# Antibody Fv variants against an antibiotic biosynthesis monooxygenase

The target was an antibiotic biosynthesis monooxygenase from Pseudomonadota: MALHVIASLYLKPEHAEAAEAELRSMVAKTRTEPGNRRYDLFREQDGSPNLHLYEIYDDQAAFDAHLASPYFGEFRVKSADWFAAPPVIKVLSGIDVAE

The starting Fv, numbered sequentially along each chain, was: VH: QVQLVQSGAEVKKPGASVKVSCKGSGYFFVFSSIHWVRQAPGQRLEWIGEILIFFDKTKYNQKFKGRVTLTVDISASTAYMELSSLRSEDTAVYYCARSPNFLFTDDQKEIWGQGTLVTVSS VL: DVVMTQSPLSLPVTPGEPASISCRSSQSLLDSDGDNYLNWYLQKPGQSPQLLIYGASNRASGVPDRFSGSGSGTDFTLKISRVEAEDVGVYYCMQSFQDQSTFGQGTKVEIK

Here is the predicted structure of the unmutated complex.
């Protein structure tokens, strides 16, 4: 059963550019994962430093593989002081999702 | 079914180091905090520290700062506590405990490992 | 350091009757958003601790309704509306305000 993830990242303004650059790199790498179906990065339209992701994985094991990846590990370390508030991670089951 | 399984009992000499492991399952390890707590025989619970796994950030009880190191291996879903320069008063049961940190739609259940007895004797 | 003081330290109880445990903090545990950083734990004989109450008044998942927490700032209370035999053990309050956590001395609850 496909796993859907909505992640919201609340960044300090002084780190927003670095965070976006690092996340664009992660987008490219994540999309090569055999178990990733979608990995979209969003900016808020009002210029706030917040970033959001919508992700789809084949199953729990696919999401676990993403979380264990070297580039996810690098992002965690680099981003240690970048957040103004804790990220919000929602792991969801689809009810009505376009293919 | 969430659980934490700790490494087995250890007997150490004064001045040595010990490294206790805490393996998690049944939850998203990277989105958790792991707390370490010890209990000497007949004594109260004593907080050692916490590691916020996602950020690789640690907080230490000042009593132990300089002697304790908290680490994780995310691919193995395992947290570690290493305590150096052991003394007889470090004899205790050492617990790990998991708290969810970033999942707001999931159960906020805190779970504890079974404890690891560390005995420091000459 | 924040000192946590529990009262009483020993609490003999009769099943079916209420029980109350007090916890006092040397500093306020209330943040600017109105949240109290105070937890209650039960350690049953021979077992690991288990979380009962977080944030002063919120029951953890699976904890029976007979357990309730109250208080704010520096003074906190855990109540058991009707004590059952399975409630015996040592109860701890713990503060987690800022970067340091500390436990109270514990209150041993036992059947008299």
């Amino acid at each position: 059963m496909a796993l859907h993830v909505i992640a919201s990242l609340y960044l300090k303004p002084e780190h927003a550019e670095a965070a976006e650059a690092e996340l664009r790199s992660m987008v490219a790498k994540t999309r090569t994962e055999p178990g990733n179906r979608r990995y979209d990065l969003f900016r808020e339209q009002d210029g706030s430093p917040n970033l959001h992701l919508y992700e789809i994985y084949d199953d729990q094991a696919a999401f676990d593989a993403h979380l264990a990846s070297p580039y996810f590990g690098e992002f965690r370390v680099k981003s240690a002081d970048w957040f103004a508030a804790p990220p919000v991670i929602k792991v969801l089951s689809g009810i009505d999702v376009a293919e | 079914q969430v659980q934490l399984v700790q490494s087995g009992a250890e007997v150490k000499k004064p001045g040595a180091s010990v490294k206790v492991s805490c393996k998690g399952s049944g939850y998203f390890f990277v989105f958790s905090s792991i707390h370490w707590v010890r209990q000497a025989p007949g004594q109260r619970l004593e907080w050692i520290g916490e590691i916020l796994i996602f950020f690789d950030k640690t907080k230490y009880n000042q009593k132990f700062k300089g002697r304790v190191t908290l680490t994780v291996d995310i691919s193995a879903s395992t947290a570690y506590m290493e305590l150096s320069s052991l003394r007889s008063e470090d004899t205790a049961v050492y617990y790990c405990a998991r708290s969810p940190n970033f999942l707001f739609t999931d159960d906020q259940k805190e779970i504890w490992g079974q404890g690891t007895l560390v005995t420091v004797s000459s | 350091d924040v000192v946590m003081t529990q009262s009483p330290l020993s609490l003999p109880v009769t099943p079916g009757e209420p029980a109350s445990i007090s916890c006092r903090s040397s500093q306020s545990l209330l943040d600017s958003d109105g949240d109290n950083y105070l937890n209650w734990y039960l350690q049953k004989p021979g077992q690991s601790p288990q979380l009962l109450i977080y944030g002063a008044s919120n029951r953890a998942s699976g904890v029976p309704d007979r357990f309730s927490g109250s208080g704010s700032g520096t003074d906190f209370t855990l109540k058991i509306s009707r004590v059952e035999a399975e409630d015996v053990g040592v109860y701890y309050c713990m503060q987690s305000f800022q970067d340091q956590s500390t436990f109270g001395q514990g209150t041993k609850v036992e059947i008299k």

Every structure and binding outcome here came from computational prediction, and none was measured.

## Round 1

VH F31E, L103M and F104L altered CDR-H1 and CDR-H3 of the starting Fv, whose pose was too uncertain to assign contacts. The thing to know is that they weakened the predicted interaction. The variant could not be placed reliably either, leaving the loss unexplained.

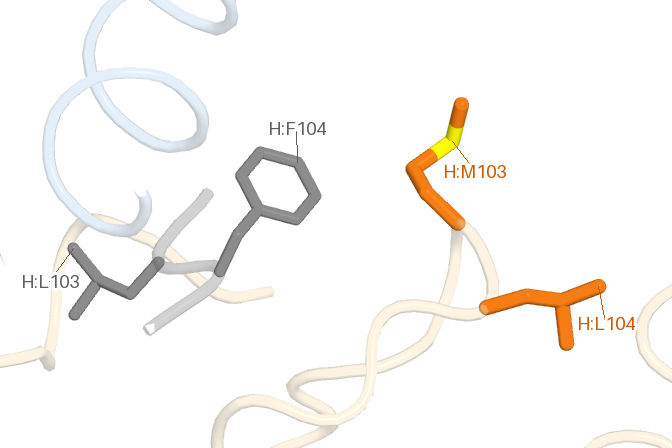
VH F104L and L103M, with the parent laid onto the new pose, old side chains gray and new ones orange, and no target residue (otherwise blue) close enough to draw. Dashes in these pictures mark polar contacts in a single prediction; a bond that most other predictions lack is treated as absent in the text.

## Round 2

VH I53Q, F55V and F102L replaced an isoleucine with an amide and removed two rings, all with unknown partners. With these changes, the binder was predicted to bind less tightly. Lost hydrophobic surface may have mattered, but no dependable pose supported that reading.

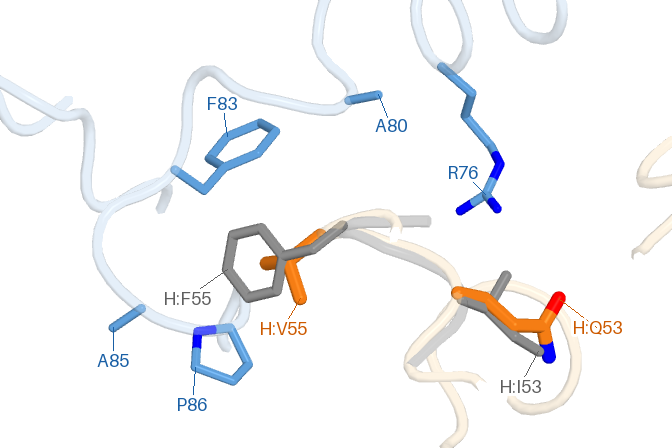
VH F55V and I53Q near target R76, A80 and F83, with the parent laid onto the new pose.

## Round 3

VH F28N, F55H and K57V made two aromatic positions more polar and removed a positive charge. I would flag this set as probably looser than the parent sequence in the prediction. Contacts were unresolved both before and after.

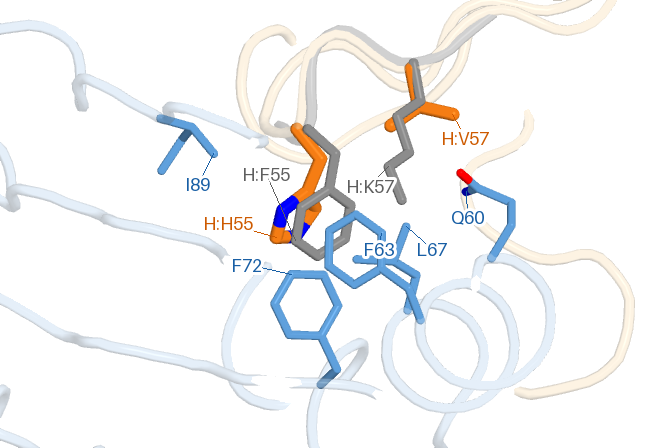
VH F55H and K57V near target F63, L67 and F72, with the parent laid onto the new pose.

## Round 4

VH F28D, F31Y and F102I exchanged phenylalanines for an acid, a phenol and a branched aliphatic side chain. The variant's predicted affinity decreased. Without a trustworthy pose, no single change could be blamed.

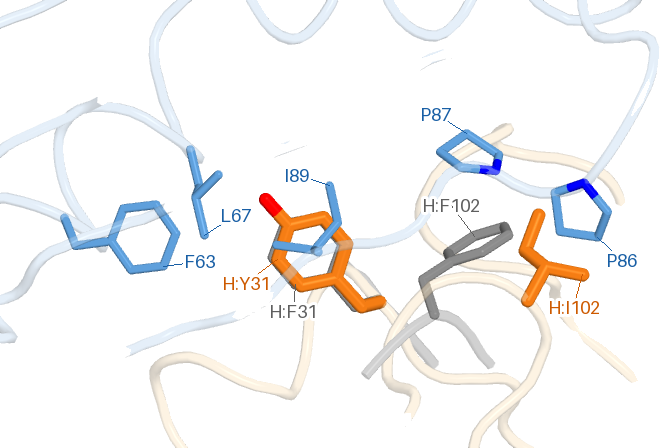
VH F31Y and F102I with target F63, L67, P87 and I89.

## Round 5

VH F28P, K57S and L103F put proline in CDR-H1, shortened a CDR-H2 side chain and added a ring to CDR-H3. Their net effect was to weaken the modelled interaction. The placement remained uncertain, and so did the cause.

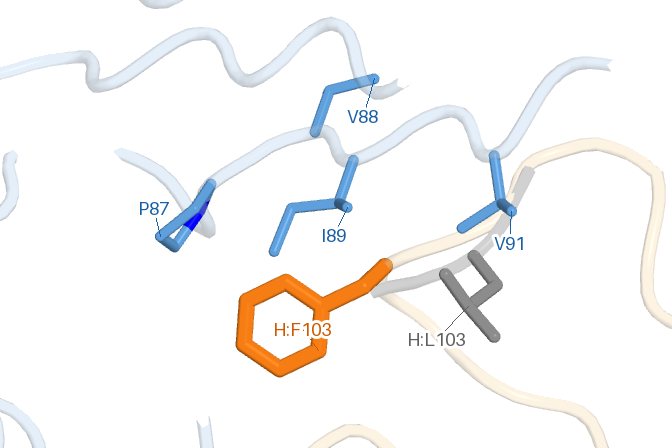
VH L103F with target P87, V88, I89 and V91.

## Round 6

VH F31I, K57R and T105Q removed a ring, kept a positive charge and lengthened a polar side chain. With them, the binder appeared to bind less tightly in the prediction. Again no reliable contacts emerged, and the starting Fv remained the parent sequence.

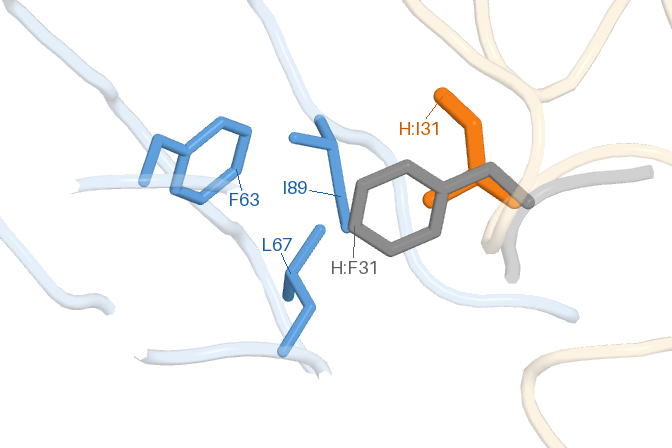
VH F31I with target F63, L67 and I89.

## Round 7

VH F31L, L103D and F104P trimmed CDR-H1 and put an acid and a proline into CDR-H3. This set came out as probably looser than the parent sequence in the calculation. Proline restricts the backbone and removes its hydrogen-bond donor, but the model was too uncertain to show whether that mattered.

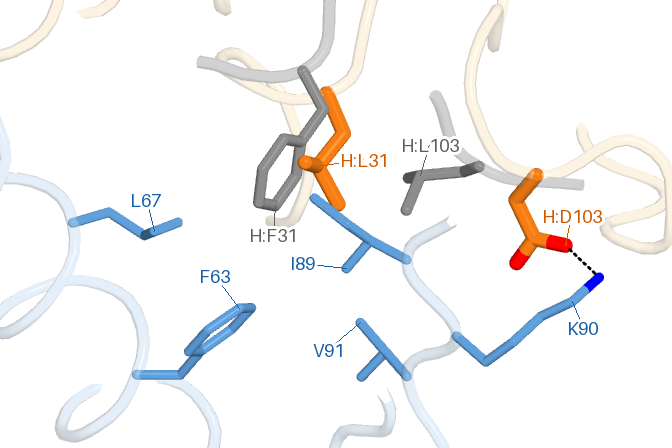
VH F31L and L103D with target F63, L67, I89 and K90.

## Round 8

VH F28Y, V30I and L103I added a hydroxyl, added a carbon and moved a branch point, all at positions without established contacts. The variant's predicted affinity increased, and it became the parent sequence.

The Fv now had a well-defined pose. VH Y28 hydrogen-bonded to target Q60 and lay against Q60, F63 and V91, while VH I30 met target F72 and R76. VH I103 rested on target V88 and made backbone-to-backbone hydrogen bonds with target P87 and I89. Hydrophobic packing combined with directional bonds plausibly settled the orientation, though no change was tested alone.

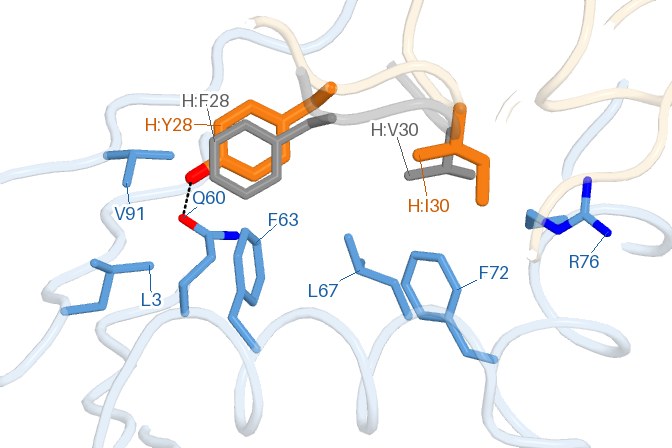
VH F28Y and V30I with target Q60, F63, F72, R76 and V91.

## Round 9

Next came VH Y28D, F54W and F102M. VH Y28 had occupied the patch around target Q60, VH F54 had covered target F72, F75 and R76, and VH F102 had touched target P87 and I89. The point to note is that the predicted interaction weakened, so the parent sequence stayed.

VH D28 made no lasting contact, and neighbouring VH Y27 took over the patch, suggesting that this surface favors a ring over a short acid. VH W54 lost target F75, and VH F55 lost target S79. VH M102 kept target P87 but traded packing against I89 for a backbone hydrogen bond.

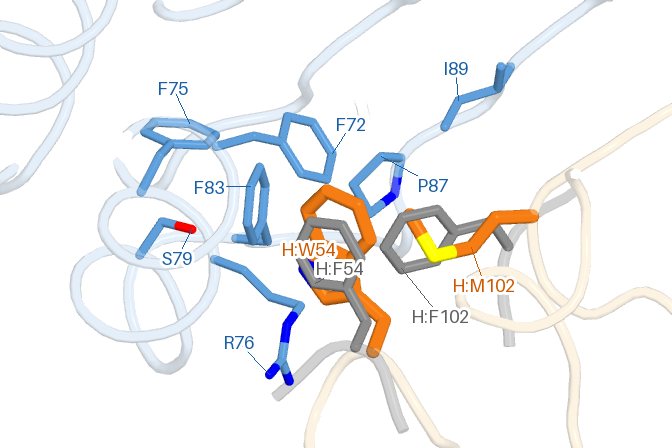
VH F54W and F102M with target F72, F75, R76, P87 and I89.

## Round 10

VH F54P, F55H and F104L replaced three phenylalanines. The first had touched target F72, F75 and R76, the second target S79, A80 and F83, and the third target I89. With these changes, the binder was expected to bind far less tightly, and they were dropped. The pose became unreliable, perhaps because the adjacent CDR-H2 rings had supplied much of the buried surface.

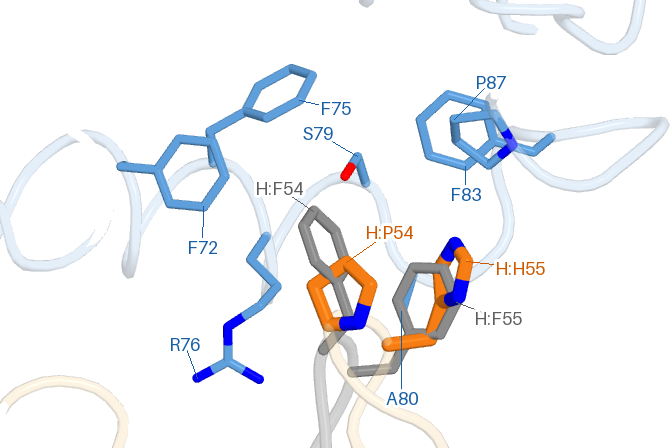
VH F55H and F54P with target F72, R76, S79, A80 and F83.

## Round 11

VH Y28D, I30Y and I53D introduced two acids and a bulky ring. VH Y28 had bonded to target Q60, VH I30 had leaned on target F72 and R76, and the VH I53 backbone had bonded to that arginine. I would flag this set as probably far looser in the prediction, and the parent sequence stood. No credible pose survived. Charge beside hydrophobic surface or crowding at VH position 30 could have contributed.

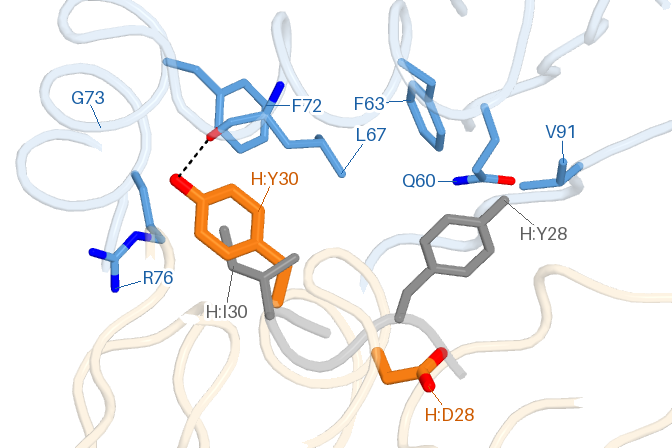
VH I30Y and Y28D with target Q60, F63, F72 and R76.

## Round 12

VH N101G, F102L and I103L altered consecutive CDR-H3 residues. VH N101 had only grazed target P86, and VH F102 had contacted target P87 and I89. VH I103 had bonded to the backbone of both and touched target V88. The variant's computed affinity increased greatly, making it the parent sequence.

The backbone pairing shifted: VH L102 and F104 now both hydrogen-bonded to target I89. VH L102 sat against target P87 and VH L103 against target I89, while VH G101 had no steady partner. In CDR-H2, VH F55 exchanged target S79 for P87, VH F54 lost target F75, and VH I53 lost its bond to target R76. Glycine's flexibility and the reshaped side chains may together have let CDR-H3 lie better along the target strand.

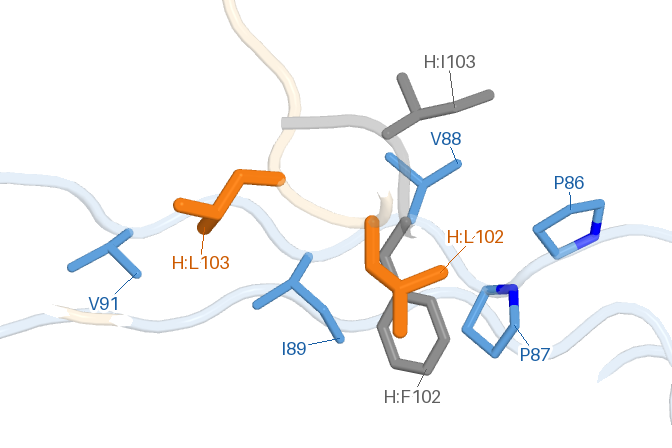
VH F102L and I103L with target P86, P87, V88 and I89.

## Round 13

VH I53V, S99D and F104Y followed. VH I53 had brushed target R76, VH S99 had no persistent contact, and VH F104 had lain across target V88 and K90 while bonding to the I89 backbone. What matters is that the set strengthened the predicted interaction and was carried forward.

All three positions kept essentially the same contacts, so these did not explain the gain. A tyrosine hydroxyl might suit the polar surroundings of target K90, but either accompanying change could have acted indirectly.

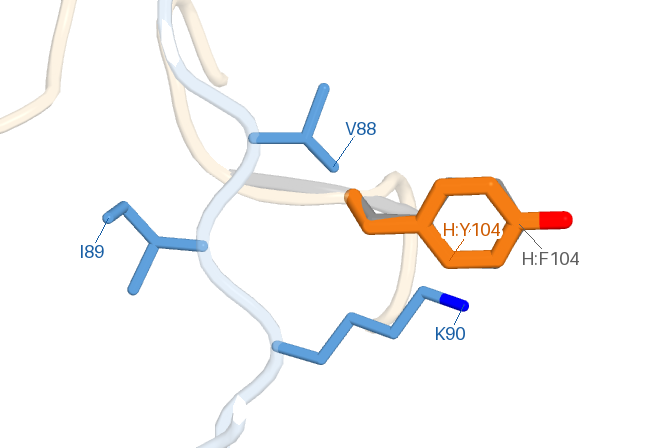
VH F104Y with target V88, I89 and K90.

## Round 14

VH Y28T, F31Y and Y104R altered three interface rings. VH Y28 had spanned target Q60, F63, L67 and V91, VH F31 had touched target F63, L67 and I89, and VH Y104 had covered target V88 and K90. With these changes, the binder was modelled as binding less tightly, and the parent sequence was retained.

VH T28 only skimmed its patch, with no hydrogen bond. VH Y31 exchanged target F63 for F72, and VH R104 kept its backbone bond but lost target K90, possibly through charge repulsion. New contacts from VH I30 to target L67 and VH T105 to target K90 apparently did not compensate.

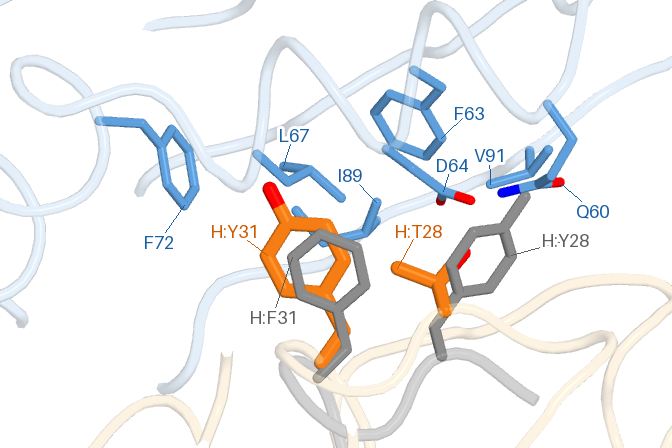
VH Y28T and F31Y with target Q60, F63, L67, F72 and I89.

## Round 15

VH Y28F, F54G and F55M removed the hydroxyl near target Q60, the ring against target F72 and R76, and the ring against target S79, A80, F83 and P87. The prediction flagged this variant as probably far looser than the parent sequence, and it was set aside. As in round 10, replacing both CDR-H2 rings coincided with losing a dependable pose, consistent with their acting as anchors.

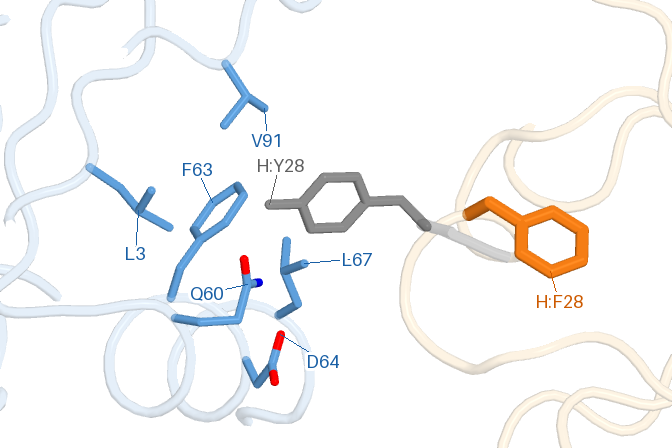
VH Y28F near target Q60, F63, L67 and V91, with the variant laid onto the parent's pose.

## Round 16

VH Y28F and L102F were combined with VL D35K. VH Y28 had hydrogen-bonded to target Q60, VH L102 had engaged target P87 and the I89 backbone, and VL D35 had no stable contact. The variant's predicted affinity decreased, leaving the parent sequence in place.

VH F28 kept most of its packing but lost target L67 and the bond to Q60. VH F102 retained its backbone bond and added target P86, while VH F55 lost target P87. VL K35 found no steady partner. The missing hydroxyl was a plausible cause, though not isolated. Because the pose survived VH Y28F here, the larger loss in round 15 probably involved the CDR-H2 changes.

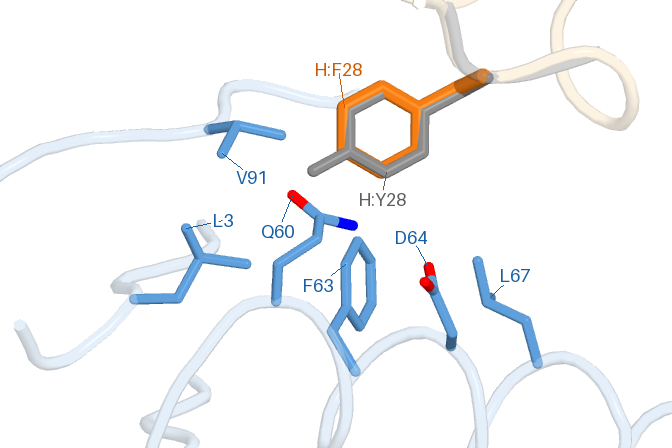
VH Y28F with target Q60, F63, L67 and V91.

## What the predictions favored

The best design came from round 13 and was predicted to bind far better than the start. It carried VH F28Y, V30I, I53V, S99D, N101G, F102L and F104Y, with VH position 103 back at leucine.

Its sequence was: VH: QVQLVQSGAEVKKPGASVKVSCKGSGYYFIFSSIHWVRQAPGQRLEWIGEILVFFDKTKYNQKFKGRVTLTVDISASTAYMELSSLRSEDTAVYYCARDPGLLYTDDQKEIWGQGTLVTVSS VL: DVVMTQSPLSLPVTPGEPASISCRSSQSLLDSDGDNYLNWYLQKPGQSPQLLIYGASNRASGVPDRFSGSGSGTDFTLKISRVEAEDVGVYYCMQSFQDQSTFGQGTKVEIK

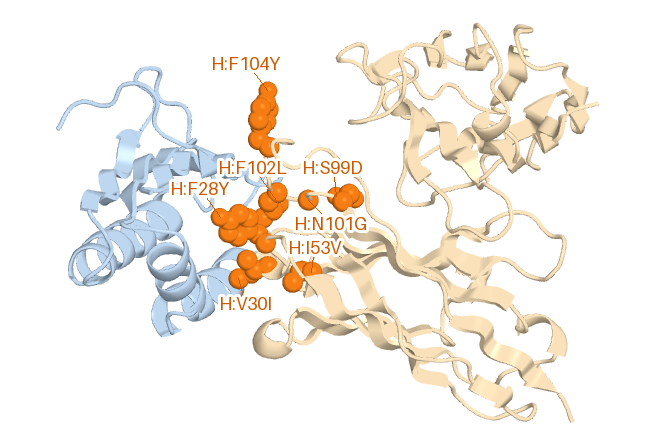
The final complex, with the target pale blue, the binder pale orange and side chains that differ from the start as orange spheres.

VH carried the confidently modelled interface. In CDR-H1, the predictions favored tyrosine at 28, which both covered the patch around target F63 and bonded to target Q60. Beside it, aliphatic VH I30 met target F72 and R76, and aromatic VH F31 met target F63, L67 and I89. In CDR-H2, they favored phenylalanines at 54, against target F72 and R76, and at 55, against target S79, A80, F83 and P87. VH K57 added a hydrogen bond to the target A80 backbone.

In CDR-H3, the preferred combination was glycine at 101, leucines at 102 and 103, and tyrosine at 104. This paired the loop's backbone with target I89 and laid side chains along target P87 to K90.

Since changes always came in groups, individual preferences remained inferences. The predictions argued against short or acidic residues at VH 28, replacing both rings at VH 54 and 55, and putting a positive charge at VH 104 beside target K90.